Student: The target is the bacterial toxin HicA: MSARKHRHTLETIFAHPVSTNLDWKAVEHLVEYLGFEIEITKNNHAKIKAEDGSEVVVILPHHGSAIQSKDEVMKLRHFLEAQGIAPDSFEK

The starting design is a 65-residue minibinder: MSEYERKIREAADRVIREYKDPRARRLVRELAEEFIEENRGSKLPLRIYVRIFEKLAEKALKALQ

Modelled complex:
Amino acid sequence: MSARKHRHTLETIFAHPVSTNLDWKAVEHLVEYLGFEIEITKNNHAKIKAEDGSEVVVILPHHGSAIQSKDEVMKLRHFLEAQGIAPDSFEK
Amino acid sequence: MSEYERKIREAADRVIREYKDPRARRLVRELAEEFIEENRGSKLPLRIYVRIFEKLAEKALKALQ
């Protein structure tokens, strides 16, 4: 997976105004790459866990592949910010 | 030598500490050098960078067996 795709996903998560079209598969690939653990529950929630014990639960879309909720995007943004991750994290 | 380079090499040493198999030790050390070069200049937090490498090394060791 290329750094360009991961950077694009981060840019979408951090976009102003808040995105209502965030592809979950792109997020899943990004967070797995960053070394976070993902558990998908029966209720179609994704629990994302960092090594330091931090976690976030994101409600996944019922149809389609995109997260359309501003609240869910903001939860992801806050989790990544707390881990020190920003769109320029993949810049050289 | 940057702090990122040193920490990745230290992580490689931690990962192989319990392995006596020369293939496993060589694999992880080669992965560390490749990882350092591939990610040179990265702005990721050091602990995240190290965690990414550790998962990569663990996956490679599982594939070796």
């Amino acid at each position: 997976m290329s750094a360009r795709k991961h950077r694009h996903t981060l840019e979408t998560i951090f976009a102003h105004p808040v995105s209502t079209n965030l592809d979950w598969k792109a997020v899943e690939h990004l967070v797995e790459y960053l070394g976070f653990e993902i558990e998908i529950t029966k209720n179609n929630h994704a629990k994302i866990k960092a090594e330091d014990g931090s976690e976030v639960v994101v409600i996944l879309p019922h149809h389609g592949s995109a997260i359309q909720s501003k609240d869910e995007v903001m939860k992801l943004r806050h989790f990544l910010e707390a881990q020190g991750i920003a769109p320029d994290s993949f810049e050289k | 030598m940057s702090e990122y380079e040193r920490k990745i090499r230290e992580a490689a040493d931690r990962v192989i500490r319990e392995y006596k198999d020369p293939r496993a030790r060589r694999l992880v050390r080669e992965l560390a050098e490749e990882f350092i070069e591939e990610n040179r200049g990265s702005k990721l937090p050091l602990r995240i960078y190290v965690r990414i490498f550790e998962k990569l090394a663990e996956k490679a060791l599982k594939a070796l067996q």

Where do they meet?

Tutor: Every structure and binding outcome here is computed, not measured. The binder's third helix lies across target Y33, L34, G35 and F36, with its R51 and K55 forming salt bridges to target E37. The preceding binder loop meets target G84, S89 and F90, pairing backbone to backbone with S89. Each candidate is compared with its parent, the best design so far.

Student: Binder E38, in helix 2, has a backbone hydrogen bond to target K92. Is E38V a predicted gain, loss or neutral change for binding?

Tutor: A gain, and it becomes the parent. V38 makes no lasting target contact, so the contacts don't explain why.

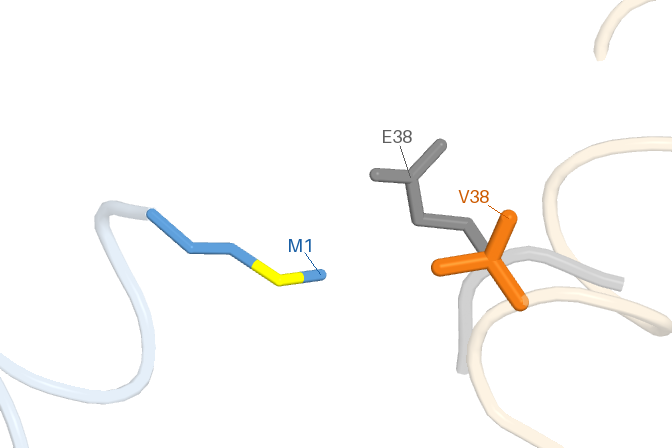
E38V near target M1, with the old side chain gray, the new one orange and target residues blue. Each close-up shows one of several predicted models, with close polar atoms joined by dashes; the text follows the consensus of the predictions, so the two can differ.

Student: Binder I16, in helix 1, has no stable target contact, while I48, in helix 3, rests on target L34 and F36. Do I16V and I48V together weaken predicted binding?

Tutor: Yes, greatly, so the parent stays. No reliable bound arrangement emerges. Each valine removes a carbon, which might loosen the fold at 16 or the hydrophobic interface at 48.

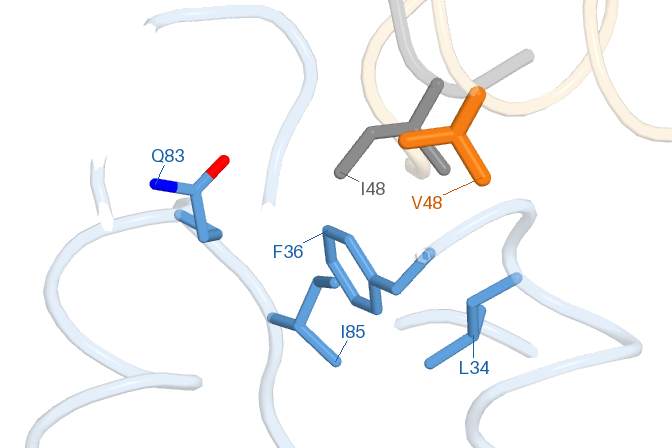
I48V with target L34, F36, Q83 and I85.

Student: Binder D13 in helix 1, V38 and loop residue S42 all lack steady target contacts. Is a candidate with D13A, V38E and S42V expected to outperform the parent?

Tutor: Yes, and all three carry forward, restoring E38. V42 now sits against target F90, while A13 and E38 have no steady partner. Binder N39 and K43 gain hydrogen bonds to target Y33 and S89, respectively. Binder L44 trades packing on target S89 for L34, and binder R51 loses a salt bridge to target E51. Covering the aromatic F90 plausibly helps, though this candidate cannot separate the substitutions.

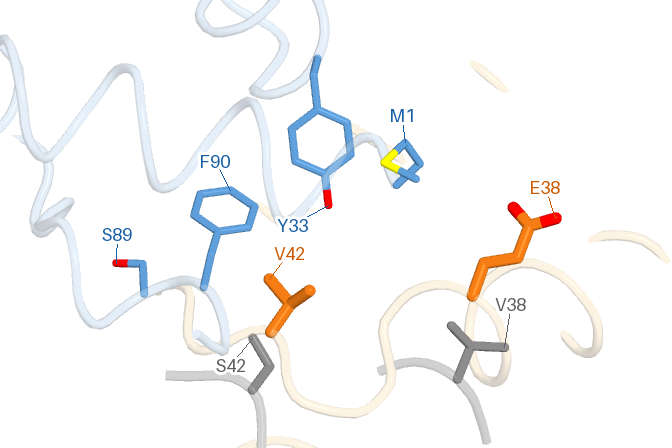
S42V and V38E with target M1, Y33, S89 and F90.

Student: Binder K20 is a loop residue with no regular target partner. What would you anticipate from K20P?

Tutor: A large predicted decline, so K20 stays. Proline has no partner either, although binder K43 gains a salt bridge to target D88. The contacts don't account for the decline; proline's restricted backbone may strain the loop.

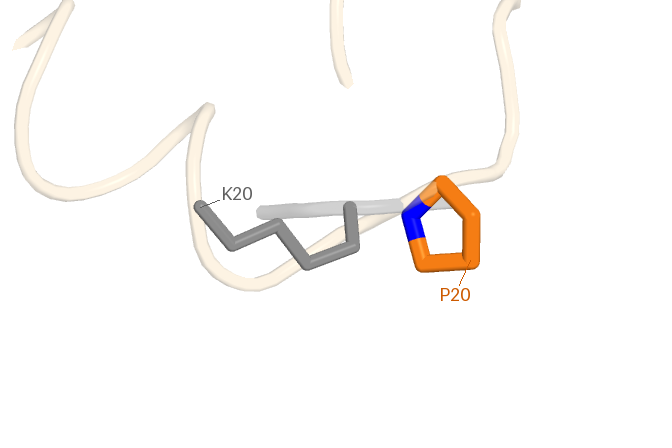
K20P, with the old binder laid onto the new pose.

Student: Binder R17, in helix 1, holds no target contact, and I48 touches target L34 and F36. Do R17F and I48Y improve predicted affinity?

Tutor: No, it drops sharply, and neither is kept. The binder's placement becomes uncertain. Tyrosine may be too bulky for that patch, but R17F could also contribute.

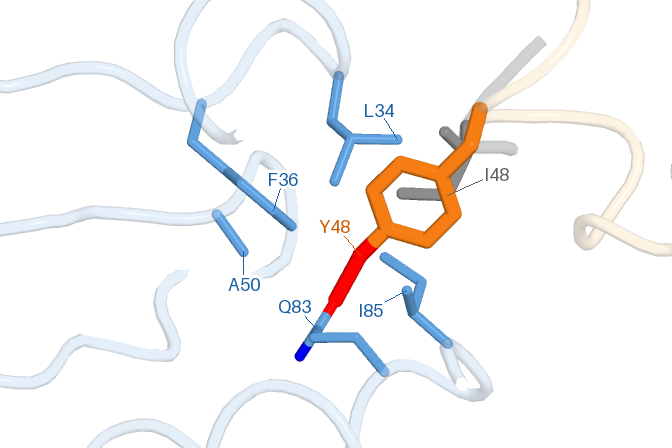
I48Y with target L34, F36, A50, Q83 and I85.

Student: Binder N39, in helix 2, hydrogen-bonds to target Y33, and binder loop residue L44 touches target L34. How would you label N39V with L44I?

Tutor: A large predicted loss, leaving the parent unchanged. There is no dependable complex to inspect. Valine's side chain cannot hydrogen-bond, and isoleucine branches closer to the backbone than leucine; either could disturb the fit.

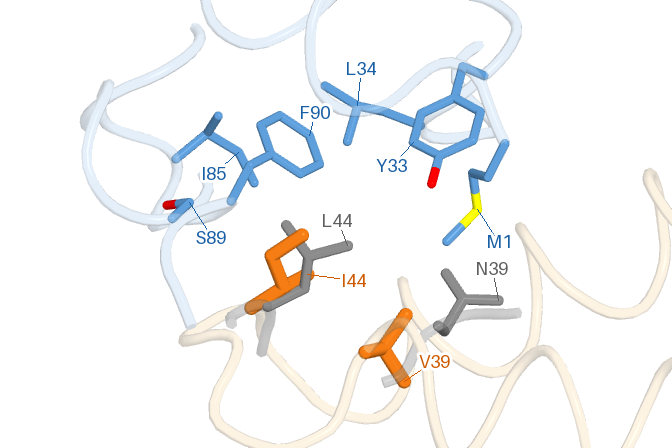
L44I and N39V with target Y33, L34, I85, S89 and F90.

Student: Binder R6, in helix 1, has no persistent target contact. Does R6I make a weaker binder?

Tutor: Yes, much weaker in the prediction, so R6 remains. I6 has no contact either, but binder N39 loses its hydrogen bond to target Y33, and binder R51 its salt bridge to target E37. The effect is presumably indirect.

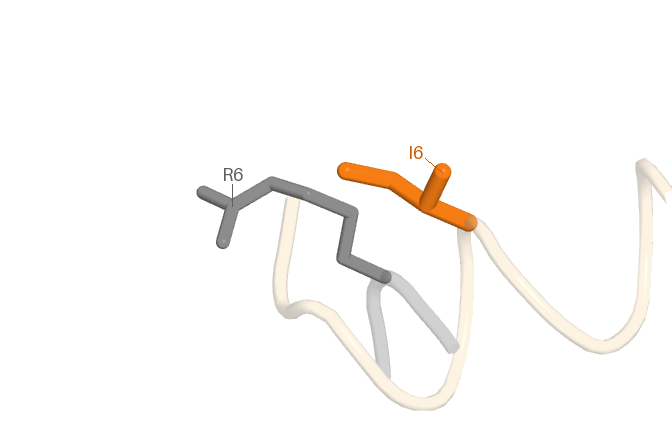
R6I, with the old binder overlaid on the new pose.

Student: Binder loop residue R40 has no steady partner, while I52, in helix 3, lies against target Y33 and L34. Does R40S with I52S outperform the parent?

Tutor: Yes, it is predicted to, and becomes the parent. Binder S52 hydrogen-bonds to the backbone of target Y33 and still touches L34. Binder S40 finds no partner, and R51 loses a hydrogen bond to target G35's backbone. A small hydroxyl side chain may suit the accessible backbone at Y33.

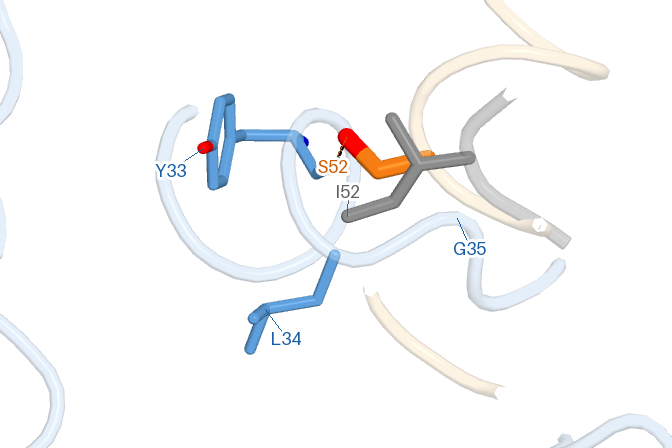
I52S with target Y33, L34 and G35.

Student: With binder S40 lacking a partner, what would you anticipate from the reversal S40R?

Tutor: A predicted improvement, which is kept. R40 only grazes target E91, so charge attraction is a tentative explanation. This parent differs from the one before R40S only by I52S, which supports crediting serine 52.

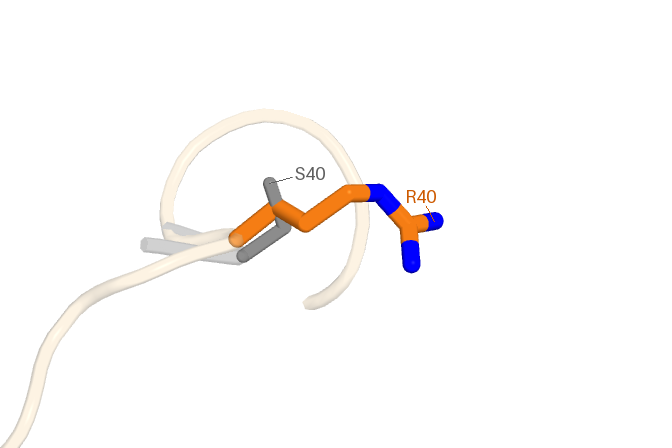
S40R, with no target residue close enough to draw.

Student: Binder I48 still rests on target L34 and F36. Does I48Y alone improve affinity?

Tutor: No, computed affinity falls steeply, and I48 stays. No convincing bound position appears. Tyrosine alone is enough for the loss, probably because its large, polar-tipped ring fits this hydrophobic patch poorly.

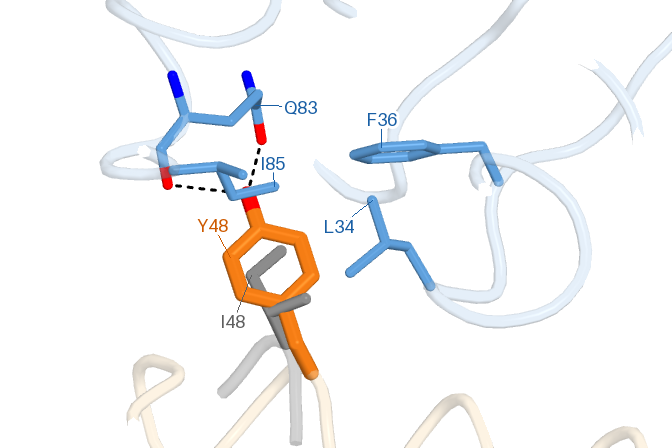
I48Y with target L34, F36, Q83 and I85.

Student: Binder V42 touches target F90, and binder S52 bonds to target Y33's backbone. Is V42M with S52I a gain, a loss or neutral?

Tutor: A large modelled loss, so both are dropped. M42 reaches target F90 and K92, while I52 meets target Y33 and L34 without serine's hydrogen bond. Binder N39 loses target Y33, and binder L44 loses target I85. The new packing seemingly cannot compensate, though either substitution could be responsible.

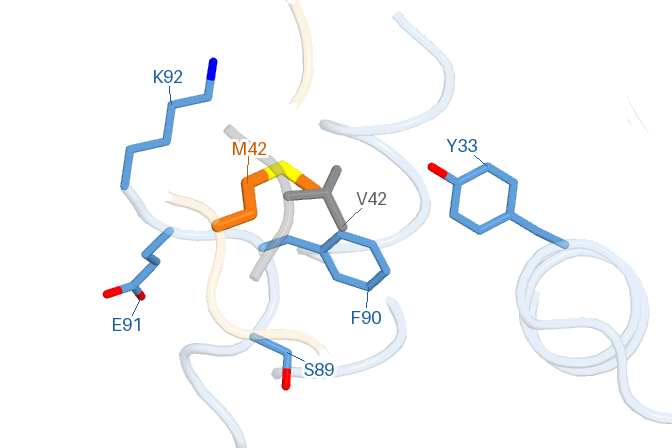
V42M with target Y33, S89, F90, E91 and K92.

Student: Binder L44 nestles among target L34, I85, S89 and F90. Does L44Y weaken predicted binding?

Tutor: Yes, severely, so leucine stays. The complex cannot be placed with confidence. This mostly hydrophobic pocket probably lacks room for tyrosine.

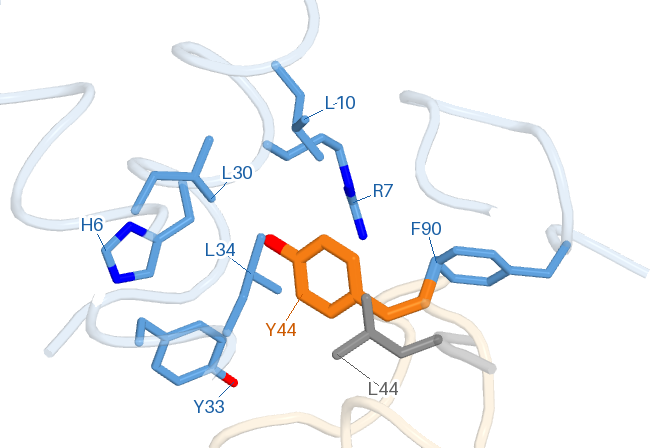
L44Y with target H6, R7, L10, L30, Y33, L34 and F90.

Student: Binder V42 lies against target F90. Does V42S outperform the parent?

Tutor: No, it is predicted to fall far short, and valine remains. S42 merely brushes target S89. Binder N39 and L44 lose packing on target Y33 and I85, respectively, and binder R51 switches its salt bridge from target E51 to E37. This isolates position 42 and suggests that its nonpolar contact helps seat the loop.

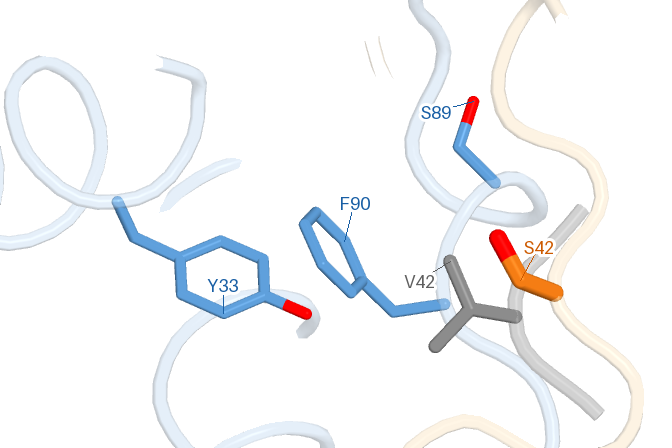
V42S with target Y33, S89 and F90.

Student: Binder S52 hydrogen-bonds to target Y33's backbone. What would you expect from S52R?

Tutor: A steep predicted decline, so it is discarded. No trustworthy arrangement results. Arginine can donate hydrogen bonds, but is probably too long for such close quarters.

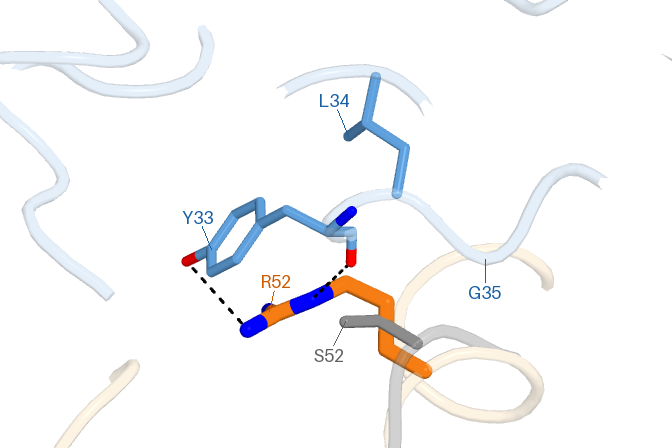
S52R with target Y33, L34 and G35.

Student: Does S52G, replacing that same hydrogen-bonding serine, improve affinity?

Tutor: No, predicted affinity drops greatly, and serine stays. G52 only skims target Y33, L34 and G35. Binder L44 loses target I85, and binder R51 shifts from target E51 to E37. Smallness alone seems insufficient: glycine lacks the hydroxyl and may also destabilize the helix.

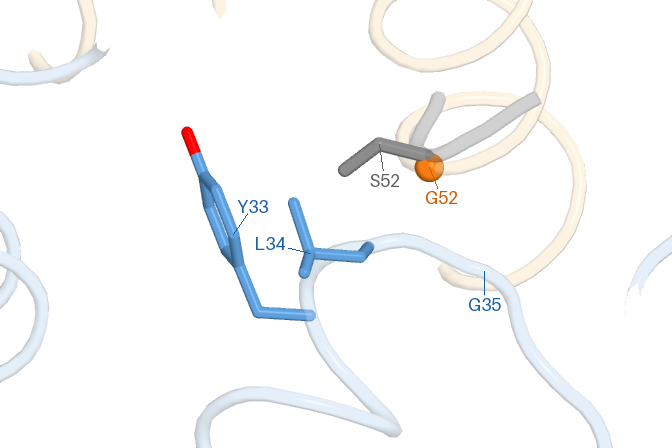
S52G with target Y33, L34 and G35.

Student: Binder K55, in helix 3, touches target G35 and forms a salt bridge with target E37. Is K55F a gain, a loss or neutral?

Tutor: A large predicted loss, so lysine is retained. F55 lies against target E32 and G35, and binder L44 loses target I85. An uncharged ring cannot keep the salt bridge and probably suits these acidic surroundings poorly.

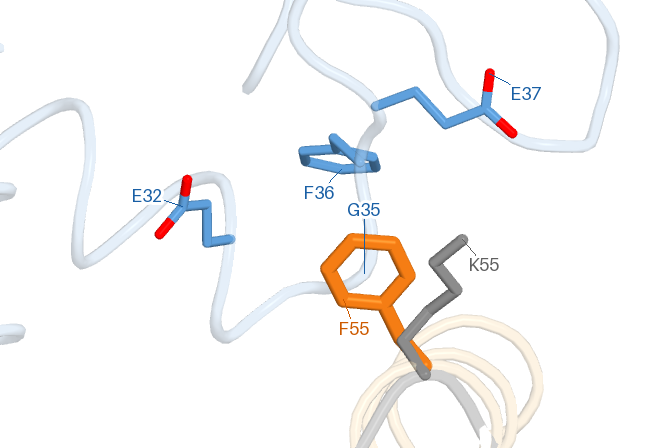
K55F with target E32, G35, F36 and E37.

Student: Binder A13 has no steady partner, S52 bonds to target Y33's backbone, and binder E54, in helix 3, sits near the like-charged target E51. Do A13D, S52I and E54K weaken binding?

Tutor: Yes, predicted binding is far weaker, and the parent stands. D13 and K54 hold no target contact, while I52 meets target Y33 and L34. Binder N39 and L44 both lose packing. Removing serine's hydrogen bond may outweigh any relief of repulsion, but the three effects cannot be separated.

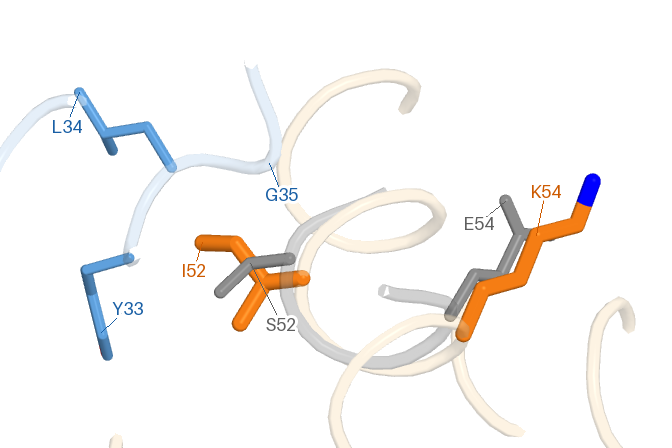
S52I and E54K with target Y33, L34 and G35.

Student: Which design is best overall?

Tutor: The parent obtained with S40R: MSEYERKIREAAARVIREYKDPRARRLVRELAEEFIEENRGVKLPLRIYVRSFEKLAEKALKALQ

It differs from the start by D13A, S42V and I52S. Its predicted binding is far better, and its interface is confidently modelled.

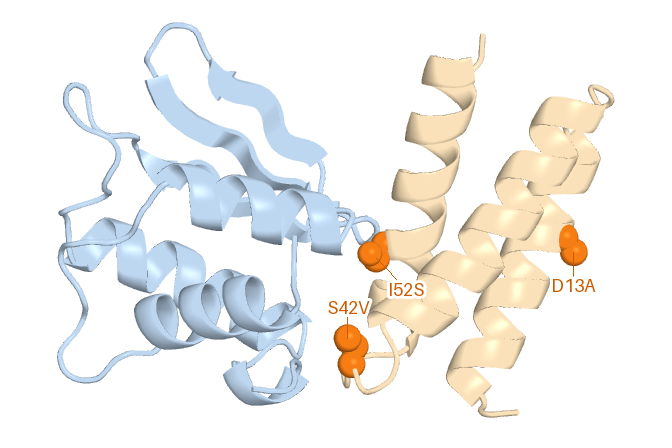
The final complex, with the target pale blue, the binder pale orange and side chains that differ from the start as orange spheres.

Student: What does this target want from a binder?

Tutor: The predictions favor closely fitting aliphatic side chains: binder V42 on target F90, binder L44 among target L34, I85 and F90, and binder I48 on target L34 and F36. Around these, they favor hydrogen bonds from binder S52 to target Y33's backbone, from binder N39 to Y33, and between the backbones of binder K43 and target S89. Positive binder residues R51 and K55 complement target E51 and E37.

They disfavor tyrosine at binder positions 44 and 48, serine at 42, phenylalanine at 55, and isoleucine, arginine or glycine in place of serine at 52. They also disfavor R6I and K20P, so even a residue without target contacts may not be free to change.